User: What is the target, and where does the binder sit?

Model: It is a bacterial Cupin 2 conserved barrel domain-containing protein, possibly a single domain of it. The binder, a nanobody, is modelled against a patch of strands and adjoining loops. Every structure and binding outcome here comes from computation rather than experiment.

User: Here are the sequences, each numbered sequentially.

Target: MIEQIYELSTRDEKVIEKIIQDENIHYNHMILRKNDDLPEHYSNSTVYMTVVRGMLSIGLNDQIVRQYDRGTLLKIPKNTKMNVKNLSDNVLELIVVKSPAPSK

Starting nanobody: QLQLVESGGGLVQPGGSLRLSCEASGFTFGIYQSGWYRQAPGKQRELVAFISRSGTIYYADSVKGRFTISRDNAKNTVYLQMNSLRPEDTAIYYCATAVPSPDNSRLLIDYWGKGTPVTVSS

Predicted complex (target, then binder):
Amino acid sequence: MIEQIYELSTRDEKVIEKIIQDENIHYNHMILRKNDDLPEHYSNSTVYMTVVRGMLSIGLNDQIVRQYDRGTLLKIPKNTKMNVKNLSDNVLELIVVKSPAPSK
Amino acid sequence: QLQLVESGGGLVQPGGSLRLSCEASGFTFGIYQSGWYRQAPGKQRELVAFISRSGTIYYADSVKGRFTISRDNAKNTVYLQMNSLRPEDTAIYYCATAVPSPDNSRLLIDYWGKGTPVTVSS
């Protein structure tokens, strides 16, 4: 079998899923409701964050918090302080990939 | 080089209306993801209204039903119609827009205007 098949959650409730954690990448799927957030943290690899639906509110280091909607891809360098929140009434859905995979 | 110029601010009484304009000048692009932000003295700059490339619109809870964002792509201009103004709306209003990079059309560059002051007081 060539492909490996994964299923992402389709529920509209807060979900943080580690879908793939192999030697090449970490691939995460996240669903956030209004006022849900993620713990403040520093990126430990380059982060590729895709807004699948909803509006992302994101603070990166000391920058002004910015908003991005569906169809936006953010490339965020390693060692960036990140604060992610959903400030809108619509569900926020993200795909978050780290590459290269953070050290074991 | 892209410039964003806000206009339409001023002094207005509570309950009044203002229409802000943000005109993008530049030769090679349209405006994409655009927003109006505001900053009161001593506070952080906050989102007021946002319009995506596809026309999806978001409002801050504090302005829903009173403010309307719109876009005129032919004029590369984003508007903010502000009705039923309150003293709490007093701030400098900034527009921000993303535009494609000349070197890579998939890379968006954010620009900010210089701001237009709005004062709501008796």

With R53K and S54D, is the nanobody predicted to hold on as well as before?

Model: Yes, and even better, so this becomes the template, the best design so far, on which trials build. In CDR2, Arg53 has no stable contact and Ser54 only grazes target Arg70. Lys53 forms a salt bridge with target Asp69 and backbone hydrogen bonds involving Asp69 and Arg70, while Asp54 pairs with Arg70. Charge matching probably helps, though neither substitution is tested alone.

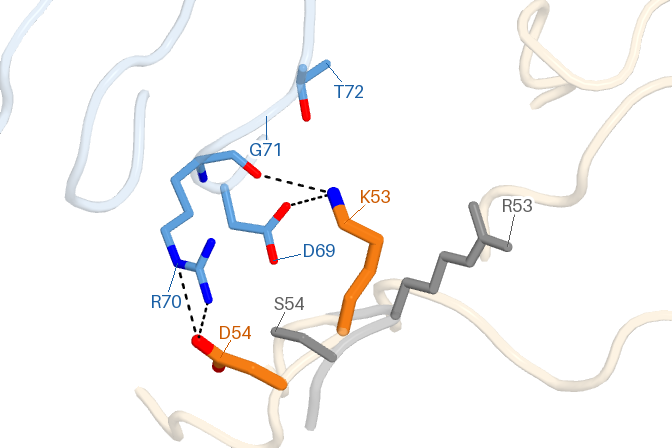
R53K and S54D near target Asp69 and Arg70, with old side chains gray, new ones orange and target residues blue. Dashes in these pictures mark polar contacts in a single prediction; only those that persist from model to model count as bonds in the text.

User: Does T56W strengthen predicted binding?

Model: No, it stays roughly where it was, and the template stands. In CDR2, Thr56 brushes target Asn90, whereas tryptophan rests against Met55, Ser88 and Asn90. Binder Asp61 loses its salt bridge to target Lys34, which may offset the added packing.

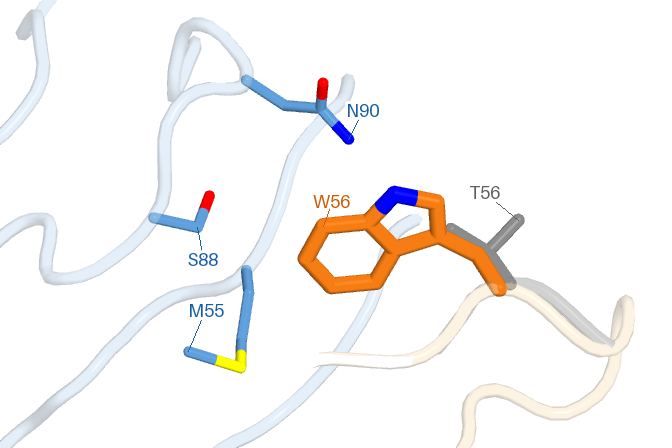
T56W beside target Met55, Ser88 and Asn90.

User: Do F50Q and A98G push predicted affinity up or down?

Model: Far down. In the template, CDR2's Phe50 lies against target Met55, Gln67 and Asp69, and CDR3's Ala98 just reaches target Arg66. The variant cannot be placed reliably, so its contacts are unknown. Losing the ring or loosening CDR3 with glycine could be responsible.

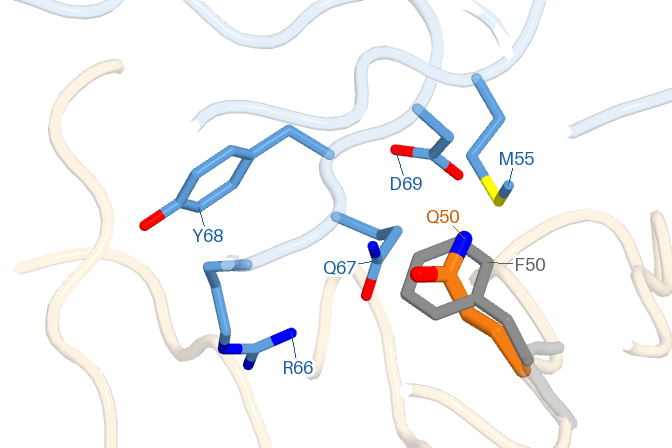
F50Q laid onto the template's pose, near target Met55, Gln67 and Asp69.

User: Is Y58F predicted to bind better than the template, worse, or the same?

Model: Worse. CDR2's Tyr58 contacts target Met55, Ser88 and Asn90, and phenylalanine keeps only the first two. Binder Gln33 also trades hydrogen bonds to target Asp69 and Thr72 for one to Gln67. The hydroxyl may help seat the ring on this partly polar patch.

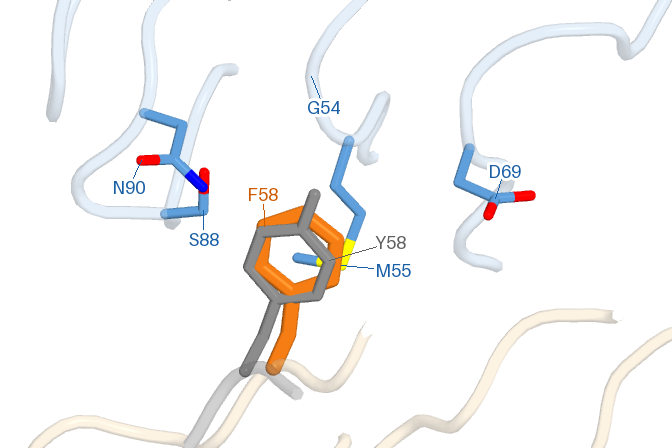
Y58F beside target Met55, Ser88 and Asn90.

User: Does the A98R variant still hold on as well?

Model: Yes, it is predicted to hold better, and becomes the template. Where alanine hardly reaches the target, Arg98 hydrogen-bonds to the backbone of target Gln67 and packs against Tyr68. That apparently outweighs the like charge of nearby target Arg66 and several contacts lost by binder Gln33.

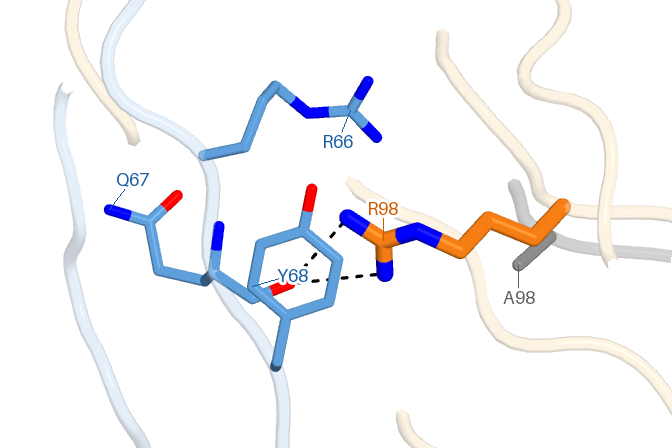
A98R beside target Arg66, Gln67 and Tyr68.

User: Do Y58S and R98E strengthen the hold?

Model: No, predicted binding gets much weaker. The pair removes the ring lying on target Met55 and Ser88 and the arginine reaching target Gln67 and Tyr68. No dependable pose emerges, and this trial cannot separate the two effects.

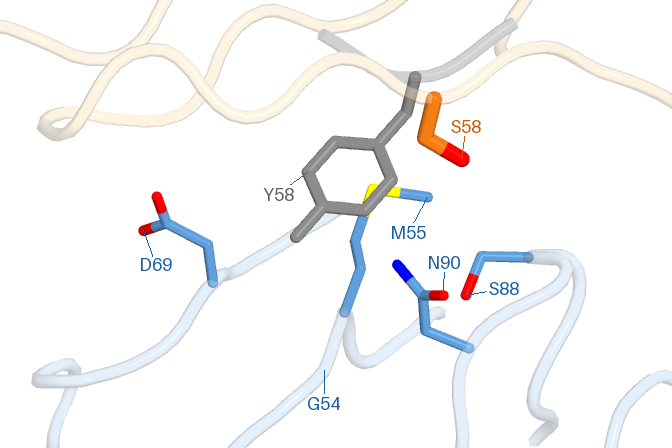
Y58S with target Met55 and Ser88.

User: Which way does R98K push affinity?

Model: Down, in the prediction. Lysine keeps the charge, the hydrogen bond to target Gln67 and the packing against Tyr68, so the contacts don't explain the drop. Arginine's flat guanidinium group may simply fit better.

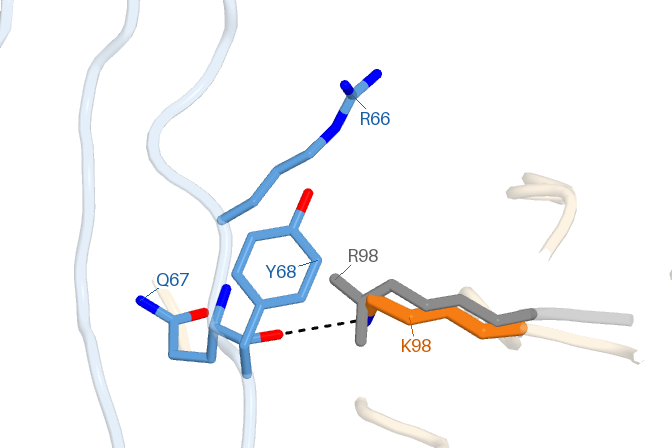
R98K beside target Arg66, Gln67 and Tyr68.

User: How does F29S with D110E compare with the template?

Model: It is predicted to bind better, and both substitutions carry forward. Position 29 in CDR1 has no lasting target contact before or after. In CDR3, Glu110 keeps aspartate's salt bridge to target Arg66 and also packs against it, while binder Gln33 regains its hydrogen bond to target Thr72. Glutamate's extra reach is a plausible cause, but it is not isolated.

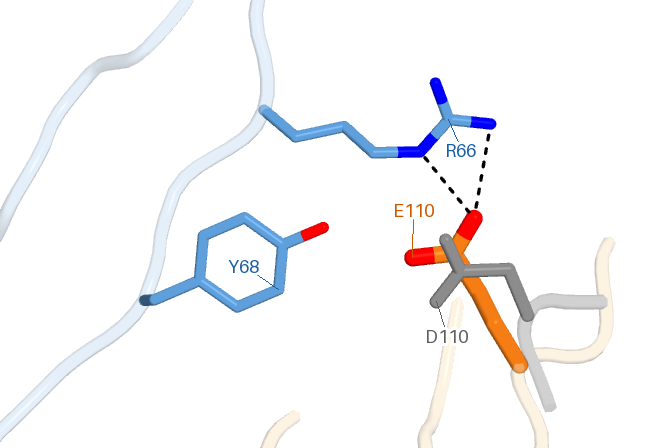
D110E beside target Arg66 and Tyr68.

User: With F50L and Y58R, does the binder hold on as well as before?

Model: No, it is expected to hold less well. Leu50 only skims target Met55 and Gln67, where phenylalanine packs. Arg58 keeps contact with target Met55 and pairs with Asp69, but loses Gly54 and Ser88 and approaches positively charged Arg70. Either substitution could be costly.

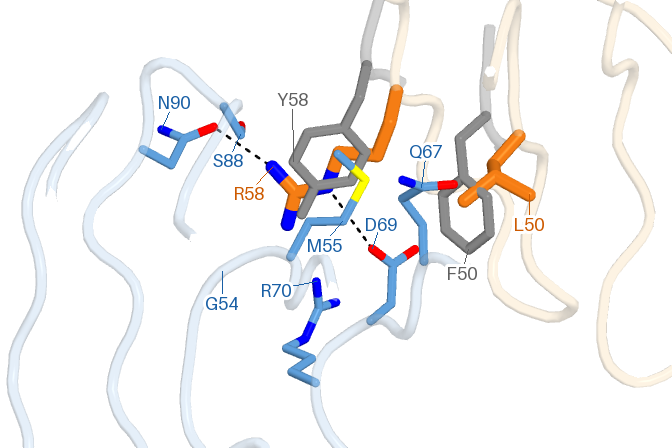
F50L and Y58R near target Met55, Gln67, Asp69 and Arg70.

User: Does S52G strengthen binding?

Model: No, computed binding is about the same, so the template keeps serine. Either residue at this CDR2 position only grazes target Asp69, suggesting the side chain contributes little.

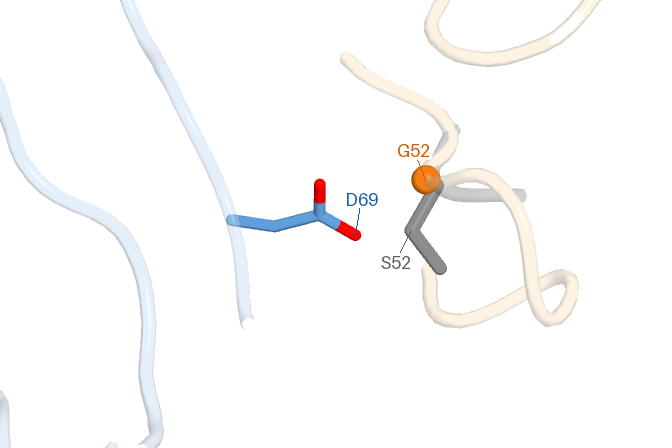
S52G beside target Asp69.

User: Do R98E and E110R move affinity up or down?

Model: Sharply down, by prediction. Glu98 gains a salt bridge to target Arg66 but gives up Gln67 and Tyr68. Arg110 hydrogen-bonds to target Tyr68 and still packs against Arg66, but now as a like charge. The two charges do not seem interchangeable.

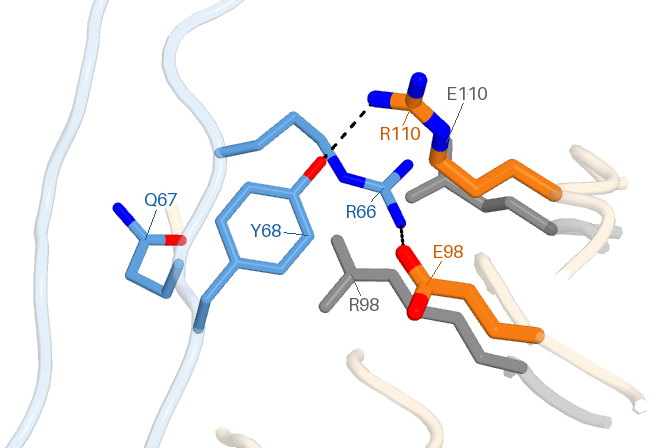
R98E and E110R near target Arg66, Gln67 and Tyr68.

User: Is F50Y with Y58V better, worse, or the same?

Model: Worse for modelled binding. Tyr50 retains the ring's contacts and adds a hydrogen bond to target Asp69. Val58 keeps target Met55 and Ser88 and exchanges Gly54 for Leu87. Elsewhere, binder Gln33, Leu47 and Asp61 lose contacts with target Thr72, Met55 and Lys34, respectively, which may outweigh the gains. Neither substitution can be blamed individually.

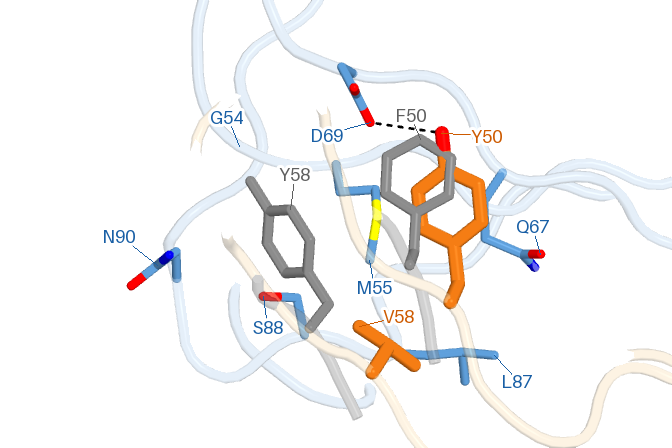
F50Y and Y58V near target Met55, Asp69, Leu87 and Ser88.

User: Does the R98A variant hold on as well as the template?

Model: No, its predicted hold is far weaker. Alanine loses the contacts with target Gln67 and Tyr68, and binder Gln33 and Leu47 let go of target Thr72 and Met55. This reversal supports arginine's role as an anchor.

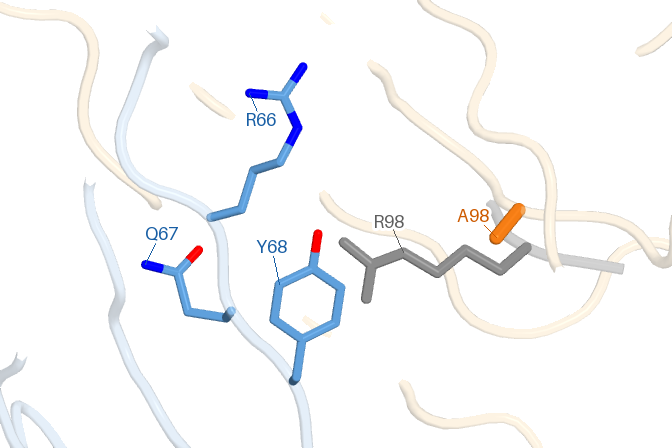
R98A beside target Arg66, Gln67 and Tyr68.

User: Does R98Q tighten the hold?

Model: No, modelled binding gets much weaker. Glutamine avoids the like charge beside target Arg66, but loses the Gln67 hydrogen bond and scarcely meets Tyr68. Polarity alone appears insufficient without the longer reach.

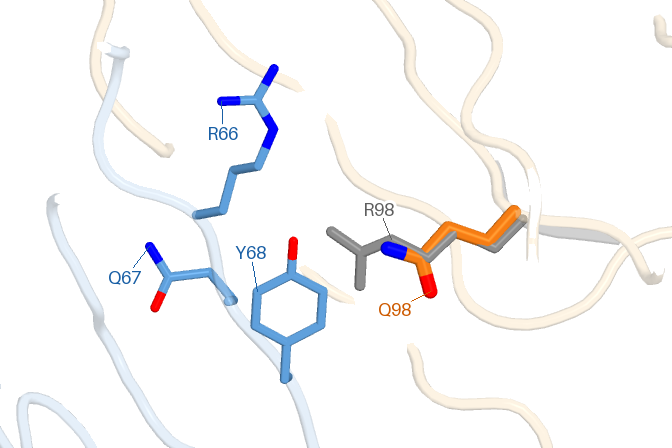
R98Q beside target Arg66, Gln67 and Tyr68.

User: In your view, does Y58I raise or lower affinity?

Model: It lowers predicted affinity. Isoleucine keeps target Met55 and Ser88 but misses Gly54, while binder Leu47 and Phe50 lose packing against target Met55 and Asp69, respectively. A branched side chain may seat this region less well than a flat ring.

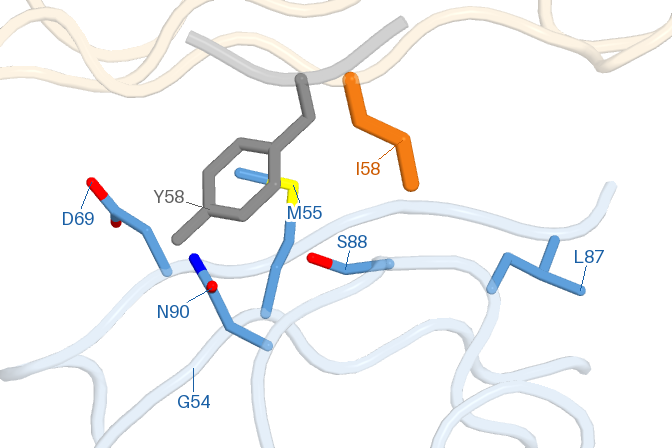
Y58I beside target Gly54, Met55 and Ser88.

User: Is Y58R alone better than the template, worse, or the same?

Model: Worse, the prediction says. Arginine lies against target Met55 and Leu87, giving up Gly54 and Ser88. It hydrogen-bonds to target Gln67 while binder Tyr37 loses its own bond there, so the new bond may be merely an exchange.

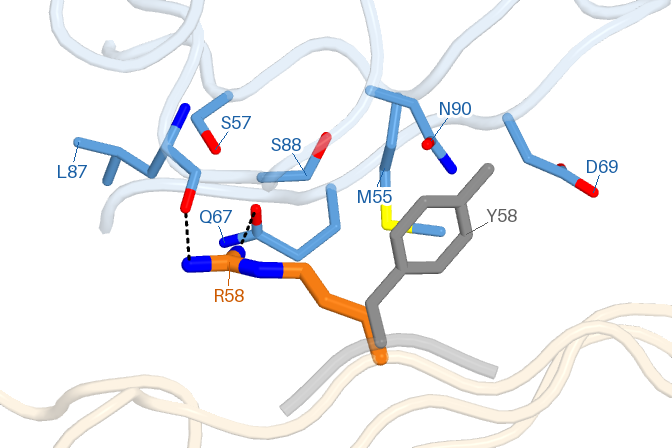
Y58R beside target Met55, Gln67 and Leu87.

User: Which design is best overall?

Model: The one carrying F29S, R53K, S54D, A98R and D110E, which is predicted to bind far better than the start, with a confidently modelled interface.

Final nanobody: QLQLVESGGGLVQPGGSLRLSCEASGFTSGIYQSGWYRQAPGKQRELVAFISKDGTIYYADSVKGRFTISRDNAKNTVYLQMNSLRPEDTAIYYCATRVPSPDNSRLLIEYWGKGTPVTVSS

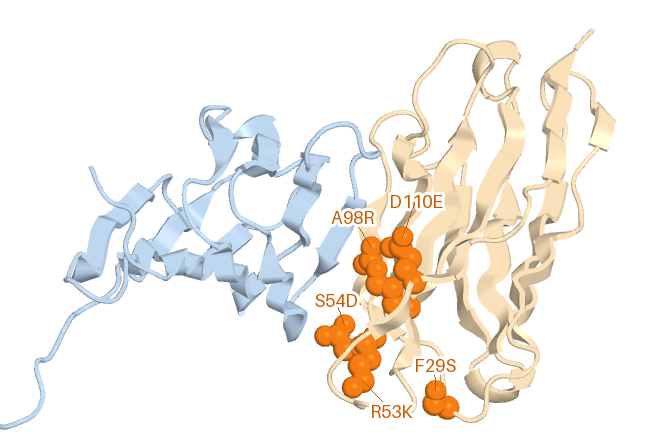
The final complex, with the target pale blue, the binder pale orange and side chains that differ from the start as orange spheres.

User: What does this target want from a binder?

Model: In CDR3, the predictions favor arginine at 98, reaching target Gln67 and Tyr68, and an acidic residue at 110, probably glutamate, against target Arg66. In CDR2, they favor Phe50 and Tyr58 around target Met55, although position 50 is never changed alone. Binder Lys53 and Asp54 help as a pair, but their salt bridges are absent from the final model.

Around these, binder Gln33 and Tyr37 hydrogen-bond to target Thr72 and Gln67. Framework Arg45 and Trp112 cover target Ile64, framework Leu47 meets target Met55, and framework Asp61 and Lys64 pair with target Lys34 and Asp89.

The predictions argue against shortening Arg98, swapping the CDR3 charges or replacing Tyr58, even with phenylalanine. Extra bulk at binder position 56 and trimming position 52 bring no computed gain.